Substitutions in an antibody Fv against a YcfA family protein

The target is a YcfA family protein from Hyphomicrobiales.

Target sequence: MPNLTAKELVRALERAGFVFQRQKGSHATFRHPETKRTTVVPFHSGDIKRPLLKMILLQAGLTEDDFVKFL

Starting Fv, numbered sequentially along each chain: VH: QVQLQQSGPRLVRPSQTLSLTCAISGDSISKNGNFWSWIRQSPSRGLEWLGRTNPKHPSGNKYAVSVESRITVNPDTSRNQFTLQLNSVTPEDTALYYCAREGGDEDEENHIDYWGQGTLVTVSS VL: QSALTQPASVSGSPGQSITISCTGTSSNIGDGNDVHWYQQHPDKAPKVLLYEDSKRASGVSSRFSGSKSGNTASLTISGLQAEDQADYHCQSRDIDGREVFGGGTKLTVL

Here is the predicted structure of the unmutated complex.
């Protein structure tokens, strides 16, 4: 799993079918219209820390193996 | 004290491009979390959200389905402003146009918290 | 047609309470999306009144309150005053991340 910026993570989530839903401060919520899962992506400078990335993927219902296919 | 100041022509001929500018004071167009939008109002359709932009969050950029083939909302970070371009206008595009900020305080979900003064645009021969 | 349905007009007398409804579908309000409310006096731009269903914007009187259940949000104005005469617009978000408005409600204070 490569290091990712918020933009790269969001691009992969969009390829996986997630759609931007709402913004609160620097946090963006994405939702998959079919599975109804949501996940929250913080837009801060630099790469997303590995523990945070794992939590974002868990909330999205994505494994790392499945997610890599959308990079 | 965020203020949005609109400018642009008020009369546009059919088939031409409607262009409006919104200048931002008291905030930066590039600030995380805020989106910059255009909304129009007519007696027959009421308020109609047209789309939003943010240079740092392009995945959140969206346009209304009704205009998505004709609209562009462009940020201009060097001038701290954003523009509406609506191509191939018809008289149905006659409306009062507002620019707006979709924002809020840190713990608030984005909502339209600041509006420009409005520009009435007439599309007529 | 507006994505959200509001009554075209409501009226009330000073001191009364009135409620304005805003009804959507399972793809916007019914999908759990928040509702925001805007007040618009004649010849003026709208201004935010309530956000996140029920939270009052800065400077908004506690006479204004909001609620949401199922596909319907409600704006209630208690102790109606002459200056409350205005148009009221609801807004929510669809599942595609686009913003949608109601058709607006003209409140007349008699």
């Amino acid at each position: 799993m490569p290091n990712l910026t918020a933009k790269e993570l969001v691009r992969a989530l969009e390829r996986a079918g997630f759609v931007f839903q709402r913004q609160k401060g620097s946090h963006a919520t994405f939702r998959h219209p079919e599975t109804k899962r949501t996940t929250v992506v913080p837009f801060h400078s630099g790469d997303i820390k590995r523990p945070l990335l794992k939590m974002i993927l868990l909330q999205a219902g994505l494994t790392e193996d499945d997610f890599v296919k959308f990079l | 004290q965020v203020q949005l100041q609109q400018s642009g022509p008020r009369l546009v001929r059919p088939s031409q491009t409607l262009s409006l500018t919104c200048a931002i004071s008291g905030d930066s167009i590039s600030k995380n979390g805020n989106f910059w939008s255009w909304i129009r109002q007519s007696p027959s359709r009421g308020l109609e959200w047209l789309g939003r932009t943010n240079p740092k969050h392009p995945s959140g950029n969206k346009y209304a389905v009704s205009v998505e083939s004709r609209i562009t909302v462009n940020p201009d970070t060097s001038r701290n402003q954003f523009t509406l371009q609506l191509n191939s206008v018809t008289p149905e595009d006659t409306a009062l146009y507002y620019c707006a900020r979709e924002g809020g305080d840190e713990d608030e979900e984005n909502h339209i918290d600041y509006w420009g003064q409005g520009t009435l645009v007439t599309v007529s021969s | 047609q507006s994505a959200l349905t509001q009554p075209a007009s409501v009226s009330g007398s000073p001191g009364q309470s009135i409620t304005i409804s805003c009804t959507g579908t399972s793809s916007n309000i019914g999908d759990g999306n928040d509702v925001h409310w805007y007040q618009q006096h004649p010849d003026k731009a709208p201004k935010v009144l309530l956000y996140e269903d029920s939270k009052r914007a800065s400077g908004v009187s506690s006479r204004f309150s909001g609620s949401k259940s199922g596909n319907t949000a409600s704006l209630t104005i208690s102790g109606l005053q002459a200056e409350d005469q205005a148009d009221y617009h609801c807004q929510s978000r669809d599942i595609d991340g686009r913003e949608v408005f109601g058709g607006g409600t003209k409140l007349t204070v008699l």

All structures and binding effects here are computed predictions that still need experimental testing.

The heavy-chain Asn110→Asp / light-chain Asp96→Gly variant is built from the starting design, our first reference, and is predicted to be the weaker binder. Asn110, in CDR-H3, rests against target Gln23 and shares a backbone hydrogen bond with it, while Asp96, in CDR-L3, only grazes target Val19, Phe20 and Gln21. The variant has no reliable modelled pose, so the loss cannot be traced to a contact or to either substitution.

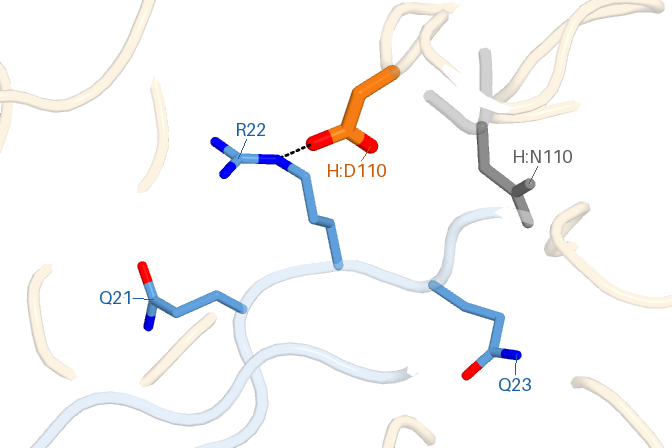
Heavy-chain Asn110→Asp, with the old side chain in gray, the new one in orange, and target Gln21, Arg22 and Gln23 in blue. Throughout, dashed lines are the polar contacts of just the one model drawn; the description keeps to bonds found in a majority of the models.

The thing to know about heavy-chain Gly33→Ala / His57→Phe is that it strengthens the predicted interaction. In CDR-H1, Ala33 settles against target Gly25, which glycine hardly reached. In CDR-H2, His57 lay against target Phe43, and Phe57 extends that contact to target Phe20, Ala28 and Phe30, a nonpolar patch that plausibly suits a more hydrophobic ring. Elsewhere, heavy-chain Ser59 trades packing on target Phe30 for a hydrogen bond to target Glu14, heavy-chain Glu109 gains a salt bridge to target Arg22, and heavy-chain Asn32 loses its hydrogen bond to the target Phe43 backbone. The substitutions share the credit, and both enter the reference.

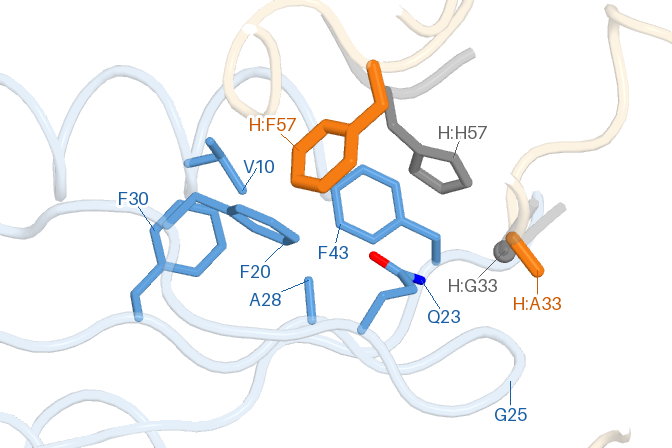
Heavy-chain Gly33→Ala / His57→Phe with target residues including Phe20, Gly25, Phe30 and Phe43.

It seems that heavy-chain Glu108→Asp / Asn110→Gln is unfavorable to predicted binding. Glu108 sits at the fringe of target Gln23, Lys24 and Gly25, close to where Asn110 pairs with the target backbone. Each substitution keeps its functional group and changes only length, so this part of CDR-H3 may be sensitive to geometry, but the variant's placement is too uncertain to say.

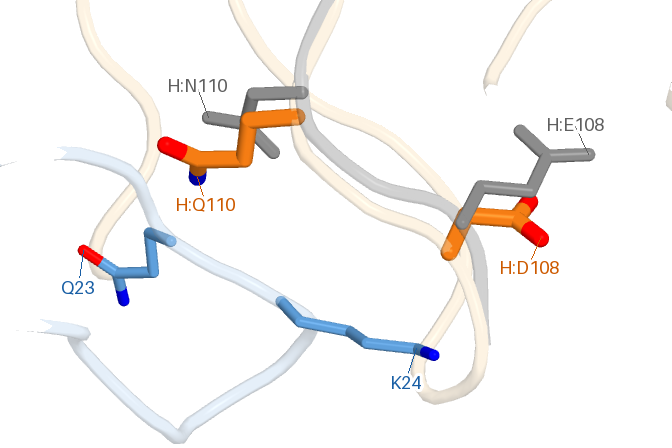
Heavy-chain Glu108→Asp / Asn110→Gln beside target Gln23 and Lys24.

Light-chain Ile95→Asp appears to have no real effect on computed binding. This CDR-L3 residue exchanges packing against target Pro33 and Lys36 for a salt bridge with target Arg31, and light-chain Arg93 stops leaning on target Gln21. The new charge pair may simply offset the lost packing. The reference keeps Ile95.

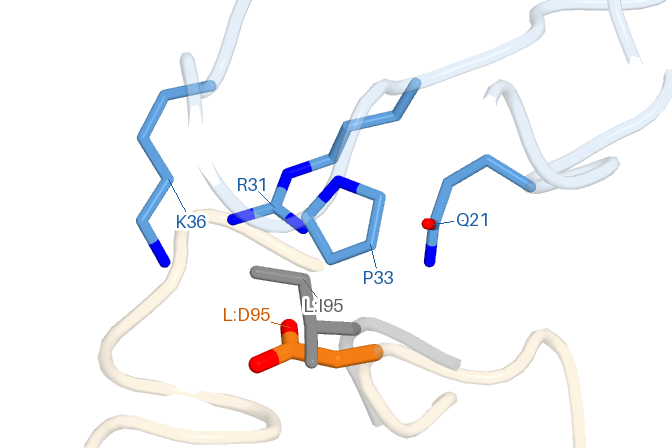
Light-chain Ile95→Asp with target Gln21, Arg31, Pro33 and Lys36.

With light-chain Asp34→Ser, predicted binding improves over the reference. Neither side chain at this CDR-L1 position holds a steady contact with the target, so the contacts do not explain the gain. Removing a negative charge could act indirectly, perhaps on neighboring loops, but that is conjecture. Ser34 is carried forward.

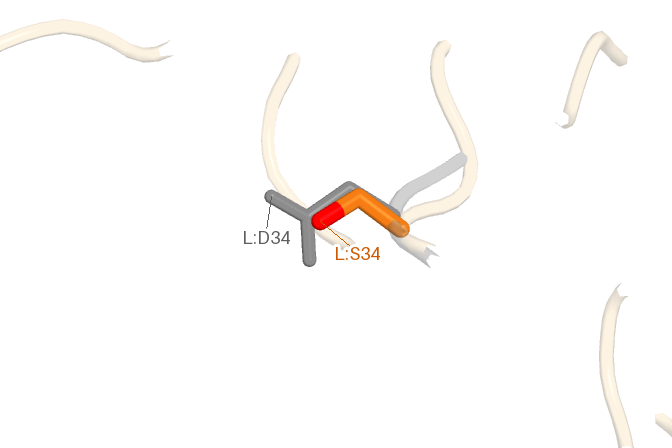
Light-chain Asp34→Ser, with no target residue near enough to draw.

Built from that updated reference, the light-chain Asp31→Asn / Arg93→Ile variant is expected to bind more weakly. Asp31, in CDR-L1, forms salt bridges with target Arg31 and Lys36, whereas neutral Asn31 only hydrogen-bonds to and rests on Arg31. In CDR-L3, Arg93 donates a hydrogen bond to the target Gln21 backbone; isoleucine can touch that residue but has no side-chain donor. Either polar loss could be responsible, and neither substitution is kept.

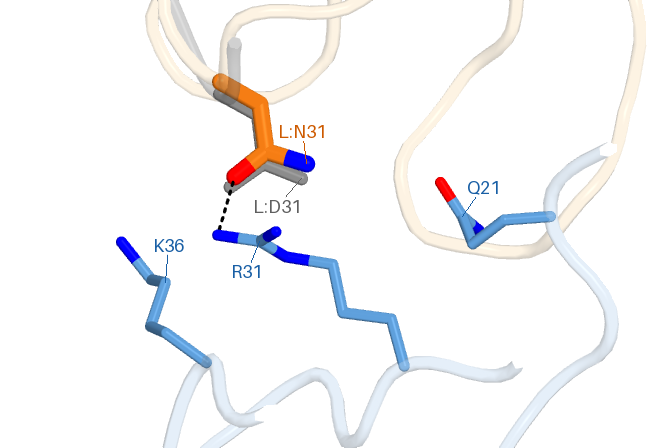
Light-chain Asp31→Asn with target Gln21, Arg31 and Lys36.

The main point about heavy-chain Ala33→Gly / light-chain Asn33→Asp is that it leaves the modelled binding about where it was. Glycine gives up the snug contact with target Gly25. Light-chain Asn33 only brushed target Gln21, but aspartate hydrogen-bonds to it and forms a salt bridge with target Arg22. A loss and a gain may cancel, or both may be small. The reference is unchanged.

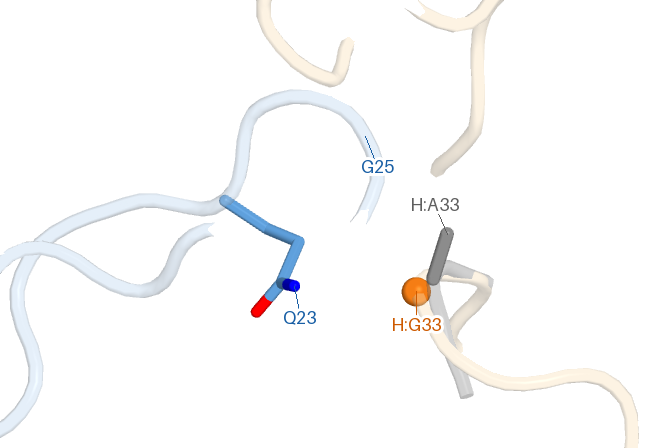
Heavy-chain Ala33→Gly next to target Gln23 and Gly25.

Placed in the reference, heavy-chain Ala33→Arg / Gly60→Leu seems highly favorable, with a large gain in predicted binding. Gly60, in CDR-H2, scarcely reaches target Phe20, whereas Leu60 nestles among target Val10, Glu14, Phe20, Phe30 and Phe43, where a helix meets the strands. Arg33 keeps the contact with target Gly25 and adds Gln23. Heavy-chain Phe57 shifts away from target Phe20, Ala28 and Phe30 toward Ala6, and heavy-chain Asn32 regains its hydrogen bond to the target Phe43 backbone. Burying leucine in a mostly hydrophobic site is an attractive explanation, although this variant does not separate it from the arginine. Both join the reference.

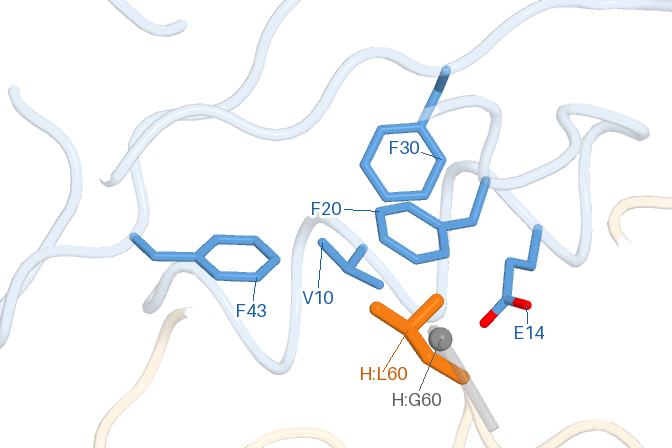
Heavy-chain Gly60→Leu, with the old binder laid onto the new pose, among target Val10, Glu14, Phe20, Phe30 and Phe43.

Heavy-chain Asn110→Asp / light-chain Ile95→Leu appears to impair computed binding. Asp110 preserves the contacts with target Gln23 and adds a hydrogen bond to its backbone. Leu95 leaves target Pro33 and bonds through its own backbone to target Gln21, while heavy-chain Arg33 gains hydrogen bonds to target Gln23 and Gly25. These contacts do not readily explain the decline. Another negative charge in an already acidic CDR-H3 may be costly, as may the lost Pro33 packing. The pair is dropped.

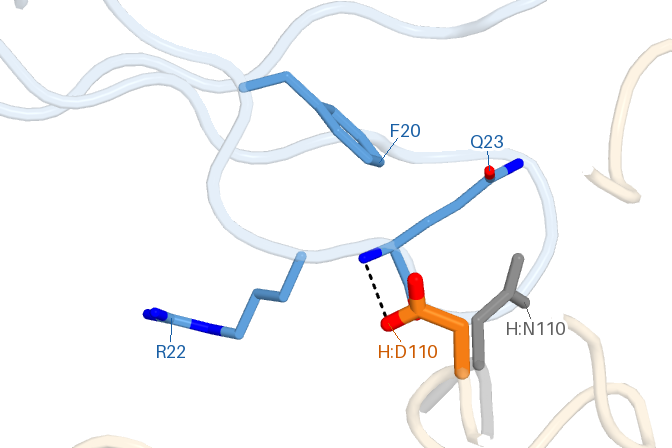
Heavy-chain Asn110→Asp alongside target Phe20, Arg22 and Gln23.

With heavy-chain Asn54→His / Phe57→Tyr, predicted binding deteriorates sharply versus the reference. Asn54 has no lasting target contact, while Phe57 lies against target Ala6, Lys7 and Phe43. The tyrosine hydroxyl might fit poorly there, or histidine might disturb the shape of CDR-H2. Without a trustworthy pose for the variant, both remain guesses.

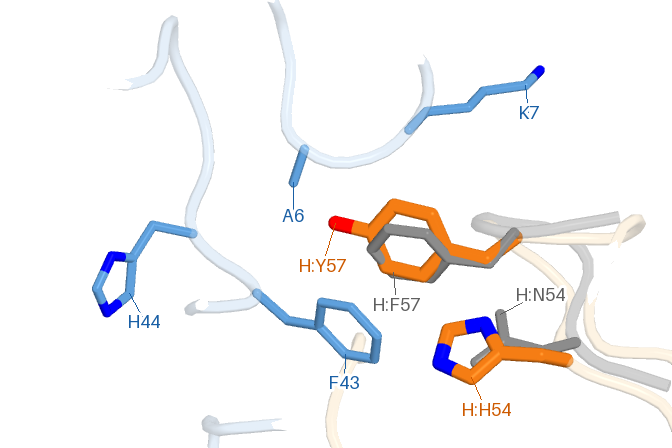
Heavy-chain Asn54→His / Phe57→Tyr with target Ala6, Lys7, Phe43 and His44.

The heavy-chain Asp105→Glu / light-chain Asp31→Gly variant, made from the same reference, is predicted to bind neither more strongly nor more weakly. In CDR-H3, Asp105 has no steady target partner, and Glu105 just reaches target Gly25. Gly31 forfeits the salt bridge to target Arg31, and heavy-chain Arg52 comes off target Phe20. That salt bridge therefore looks dispensable here, as solvent-exposed ones often are, unless Glu105 compensates. Neither substitution is adopted.

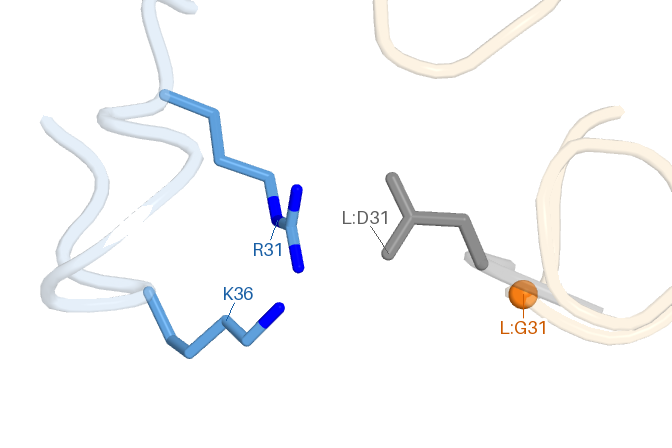
Light-chain Asp31→Gly near target Arg31 and Lys36.

What to know about heavy-chain Asn32→Ile / Lys56→Glu is that it leaves the predicted strength essentially alone. Ile32 loses the hydrogen bond to the target Phe43 backbone but lies against Phe43 and His44, possibly an even trade. Position 56 only skims target Lys7 with either charge. Among other shifts, light-chain Glu52 gains a salt bridge to target Lys24, and heavy-chain Arg52 again leaves target Phe20. The reference stands.

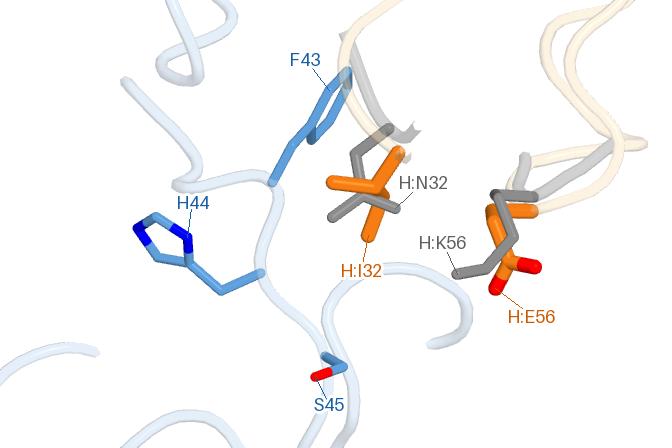
Heavy-chain Asn32→Ile / Lys56→Glu with target Phe43, His44 and Ser45.

It seems that light-chain Ile95→Asp / Asp96→Tyr works against modelled binding. Ile95 rested on target Pro33, but Asp95 only grazes Val19, Pro33 and Lys36, without the salt bridge to target Arg31 that it made earlier. Tyr96, for all its size, remains as peripheral as aspartate, skirting target Val19 and Pro33. Packing lost without a compensating charge pair could explain why this differs from Ile95→Asp alone, although the tyrosine and the newer reference may also matter.

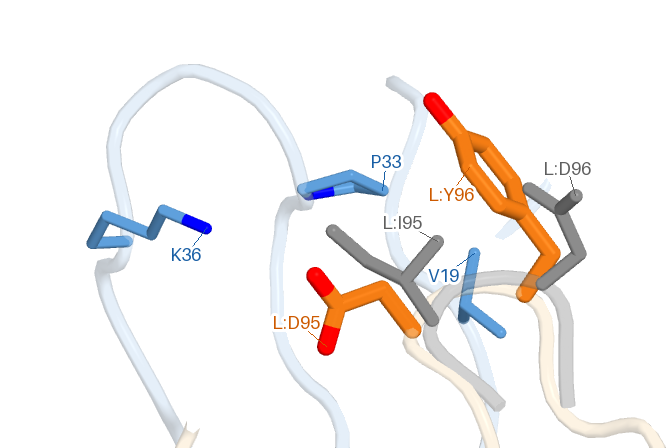
Light-chain Ile95→Asp / Asp96→Tyr beside target Val19, Pro33 and Lys36.

Heavy-chain Lys56→Glu on its own appears to make no difference to predicted binding. An acid near target Lys7 might be expected to help, but neither side chain properly engages it. Elsewhere, heavy-chain Phe57 reaches target Val10 and light-chain Glu52 pairs with target Lys24, while heavy-chain Arg33 and Arg52 lose packing on target Gln23 and Phe20, respectively. Lys56 stays.

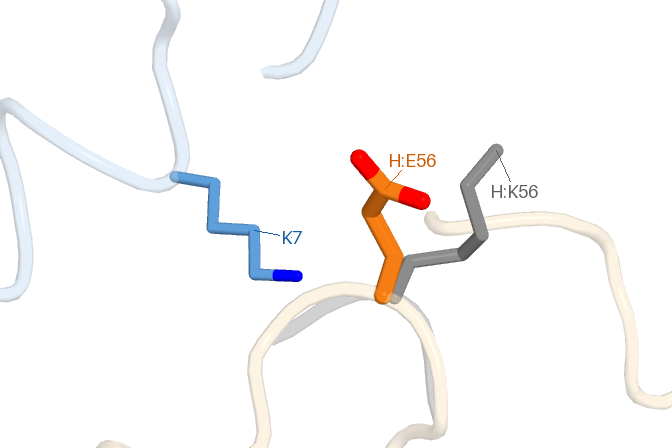
Heavy-chain Lys56→Glu and target Lys7.

With heavy-chain Lys56→Glu / light-chain Asn33→Tyr, computed binding falls below that of the reference. Glu56 still only skims target Lys7, and because it was neutral alone, the tyrosine is the likely cause. Tyr33 presses on target Gln21, which asparagine merely brushed, but light-chain Ile95 loses its hold on target Pro33. A bulky ring may unsettle this edge of the interface, where the smaller aspartate was tolerated in an earlier pair.

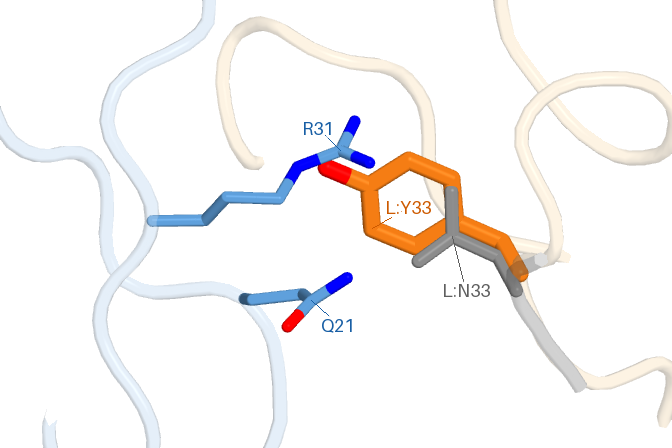
Light-chain Asn33→Tyr with target Gln21 and Arg31.

The heavy-chain Leu60→Val variant, built from the reference, is the weaker binder by prediction. Valine still meets target Glu14, Phe20 and Phe30 but no longer reaches Val10 or Phe43, and heavy-chain Arg52 slips off target Phe20. This single substitution shows that position 60 matters in its own right. Both residues are hydrophobic, so leucine's advantage probably lies in its reach and shape. Leu60 is retained.

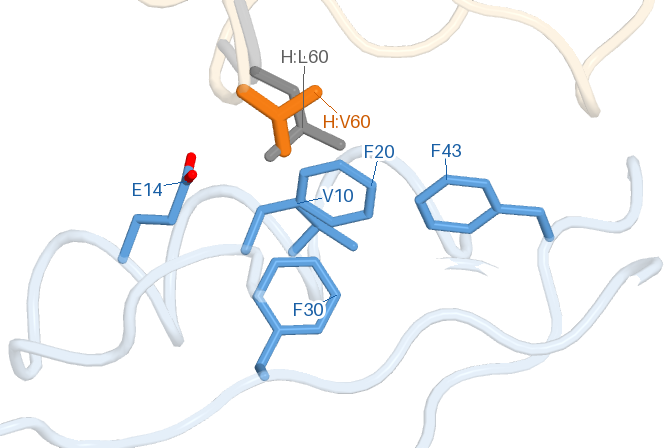
Heavy-chain Leu60→Val among target Val10, Glu14, Phe20, Phe30 and Phe43.

The thing to know about heavy-chain Glu109→Asp / Asn110→Gln is that it greatly weakens the predicted interaction. Glu109 lies along target Arg22, whereas the shorter Asp109 forms a salt bridge with target Lys24 instead. Gln110 keeps the backbone pairing and packing with target Gln23. Leaving Arg22 or straining the loop may contribute, but the contacts hardly account for so large a drop. Every variant replacing Asn110 fares worse, although each also carries another substitution.

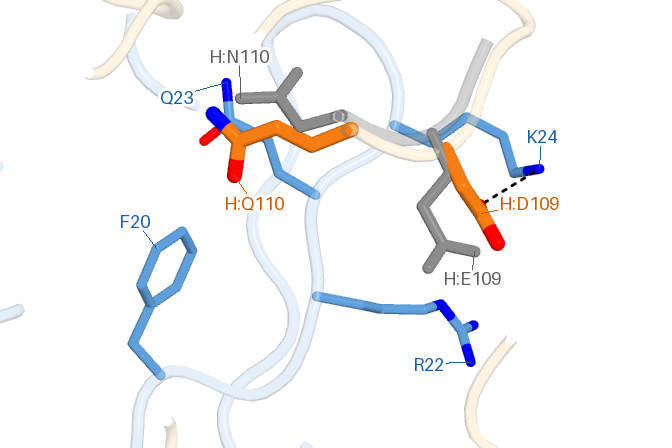
Heavy-chain Glu109→Asp / Asn110→Gln with target Phe20, Arg22, Gln23 and Lys24.

The best design overall carries heavy-chain Gly33→Arg / His57→Phe / Gly60→Leu and light-chain Asp34→Ser. It is predicted to bind far better than the starting Fv, and its interface is modelled with confidence.

Final Fv: VH: QVQLQQSGPRLVRPSQTLSLTCAISGDSISKNRNFWSWIRQSPSRGLEWLGRTNPKFPSLNKYAVSVESRITVNPDTSRNQFTLQLNSVTPEDTALYYCAREGGDEDEENHIDYWGQGTLVTVSS VL: QSALTQPASVSGSPGQSITISCTGTSSNIGDGNSVHWYQQHPDKAPKVLLYEDSKRASGVSSRFSGSKSGNTASLTISGLQAEDQADYHCQSRDIDGREVFGGGTKLTVL

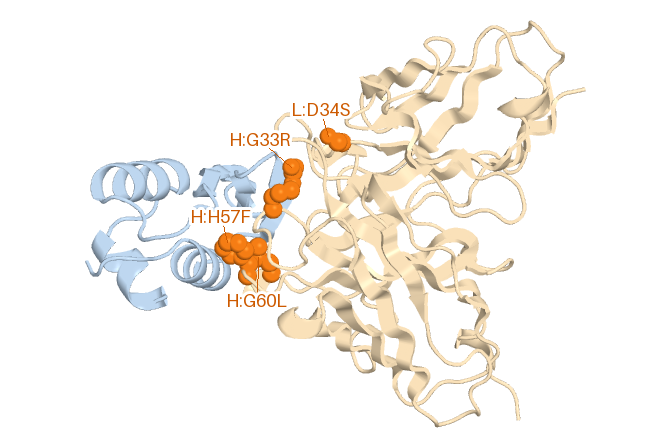
The whole final complex, with the target in pale blue, the binder in pale orange and side chains that differ from the start as orange spheres.

What the predictions favor most clearly is hydrophobic coverage of the target patch around Val10, Phe20, Phe30 and Phe43. Heavy-chain position 60 wants a nonpolar side chain with leucine's reach. Around it, heavy-chain Phe57 covers target Ala6, Lys7 and Phe43, heavy-chain Phe35 meets target Phe20, and heavy-chain Ser59 hydrogen-bonds to target Glu14. Heavy-chain Arg33 lays a long side chain over target Gln23 and Gly25, though its contribution, like that of Phe57, is never isolated.

Along the target strand from Gln21 to Gln23, the predictions favor keeping the existing polar residues: light-chain Arg93 as a hydrogen-bond donor to Gln21, heavy-chain Glu109 against Arg22, and heavy-chain Asn110 paired with Gln23. Light-chain position 34 does better with neutral serine than with aspartate, and light-chain Ile95 suits target Pro33.

Avoid shortening heavy-chain Leu60 or putting a bulky ring at light-chain position 33. Be wary, too, of even conservative substitutions at heavy-chain positions 108 to 110, and of the heavy-chain Asn54→His / Phe57→Tyr pair. Extra salt bridges and hydrogen bonds are a poor guide on this target, since they repeatedly appear without any gain in predicted binding.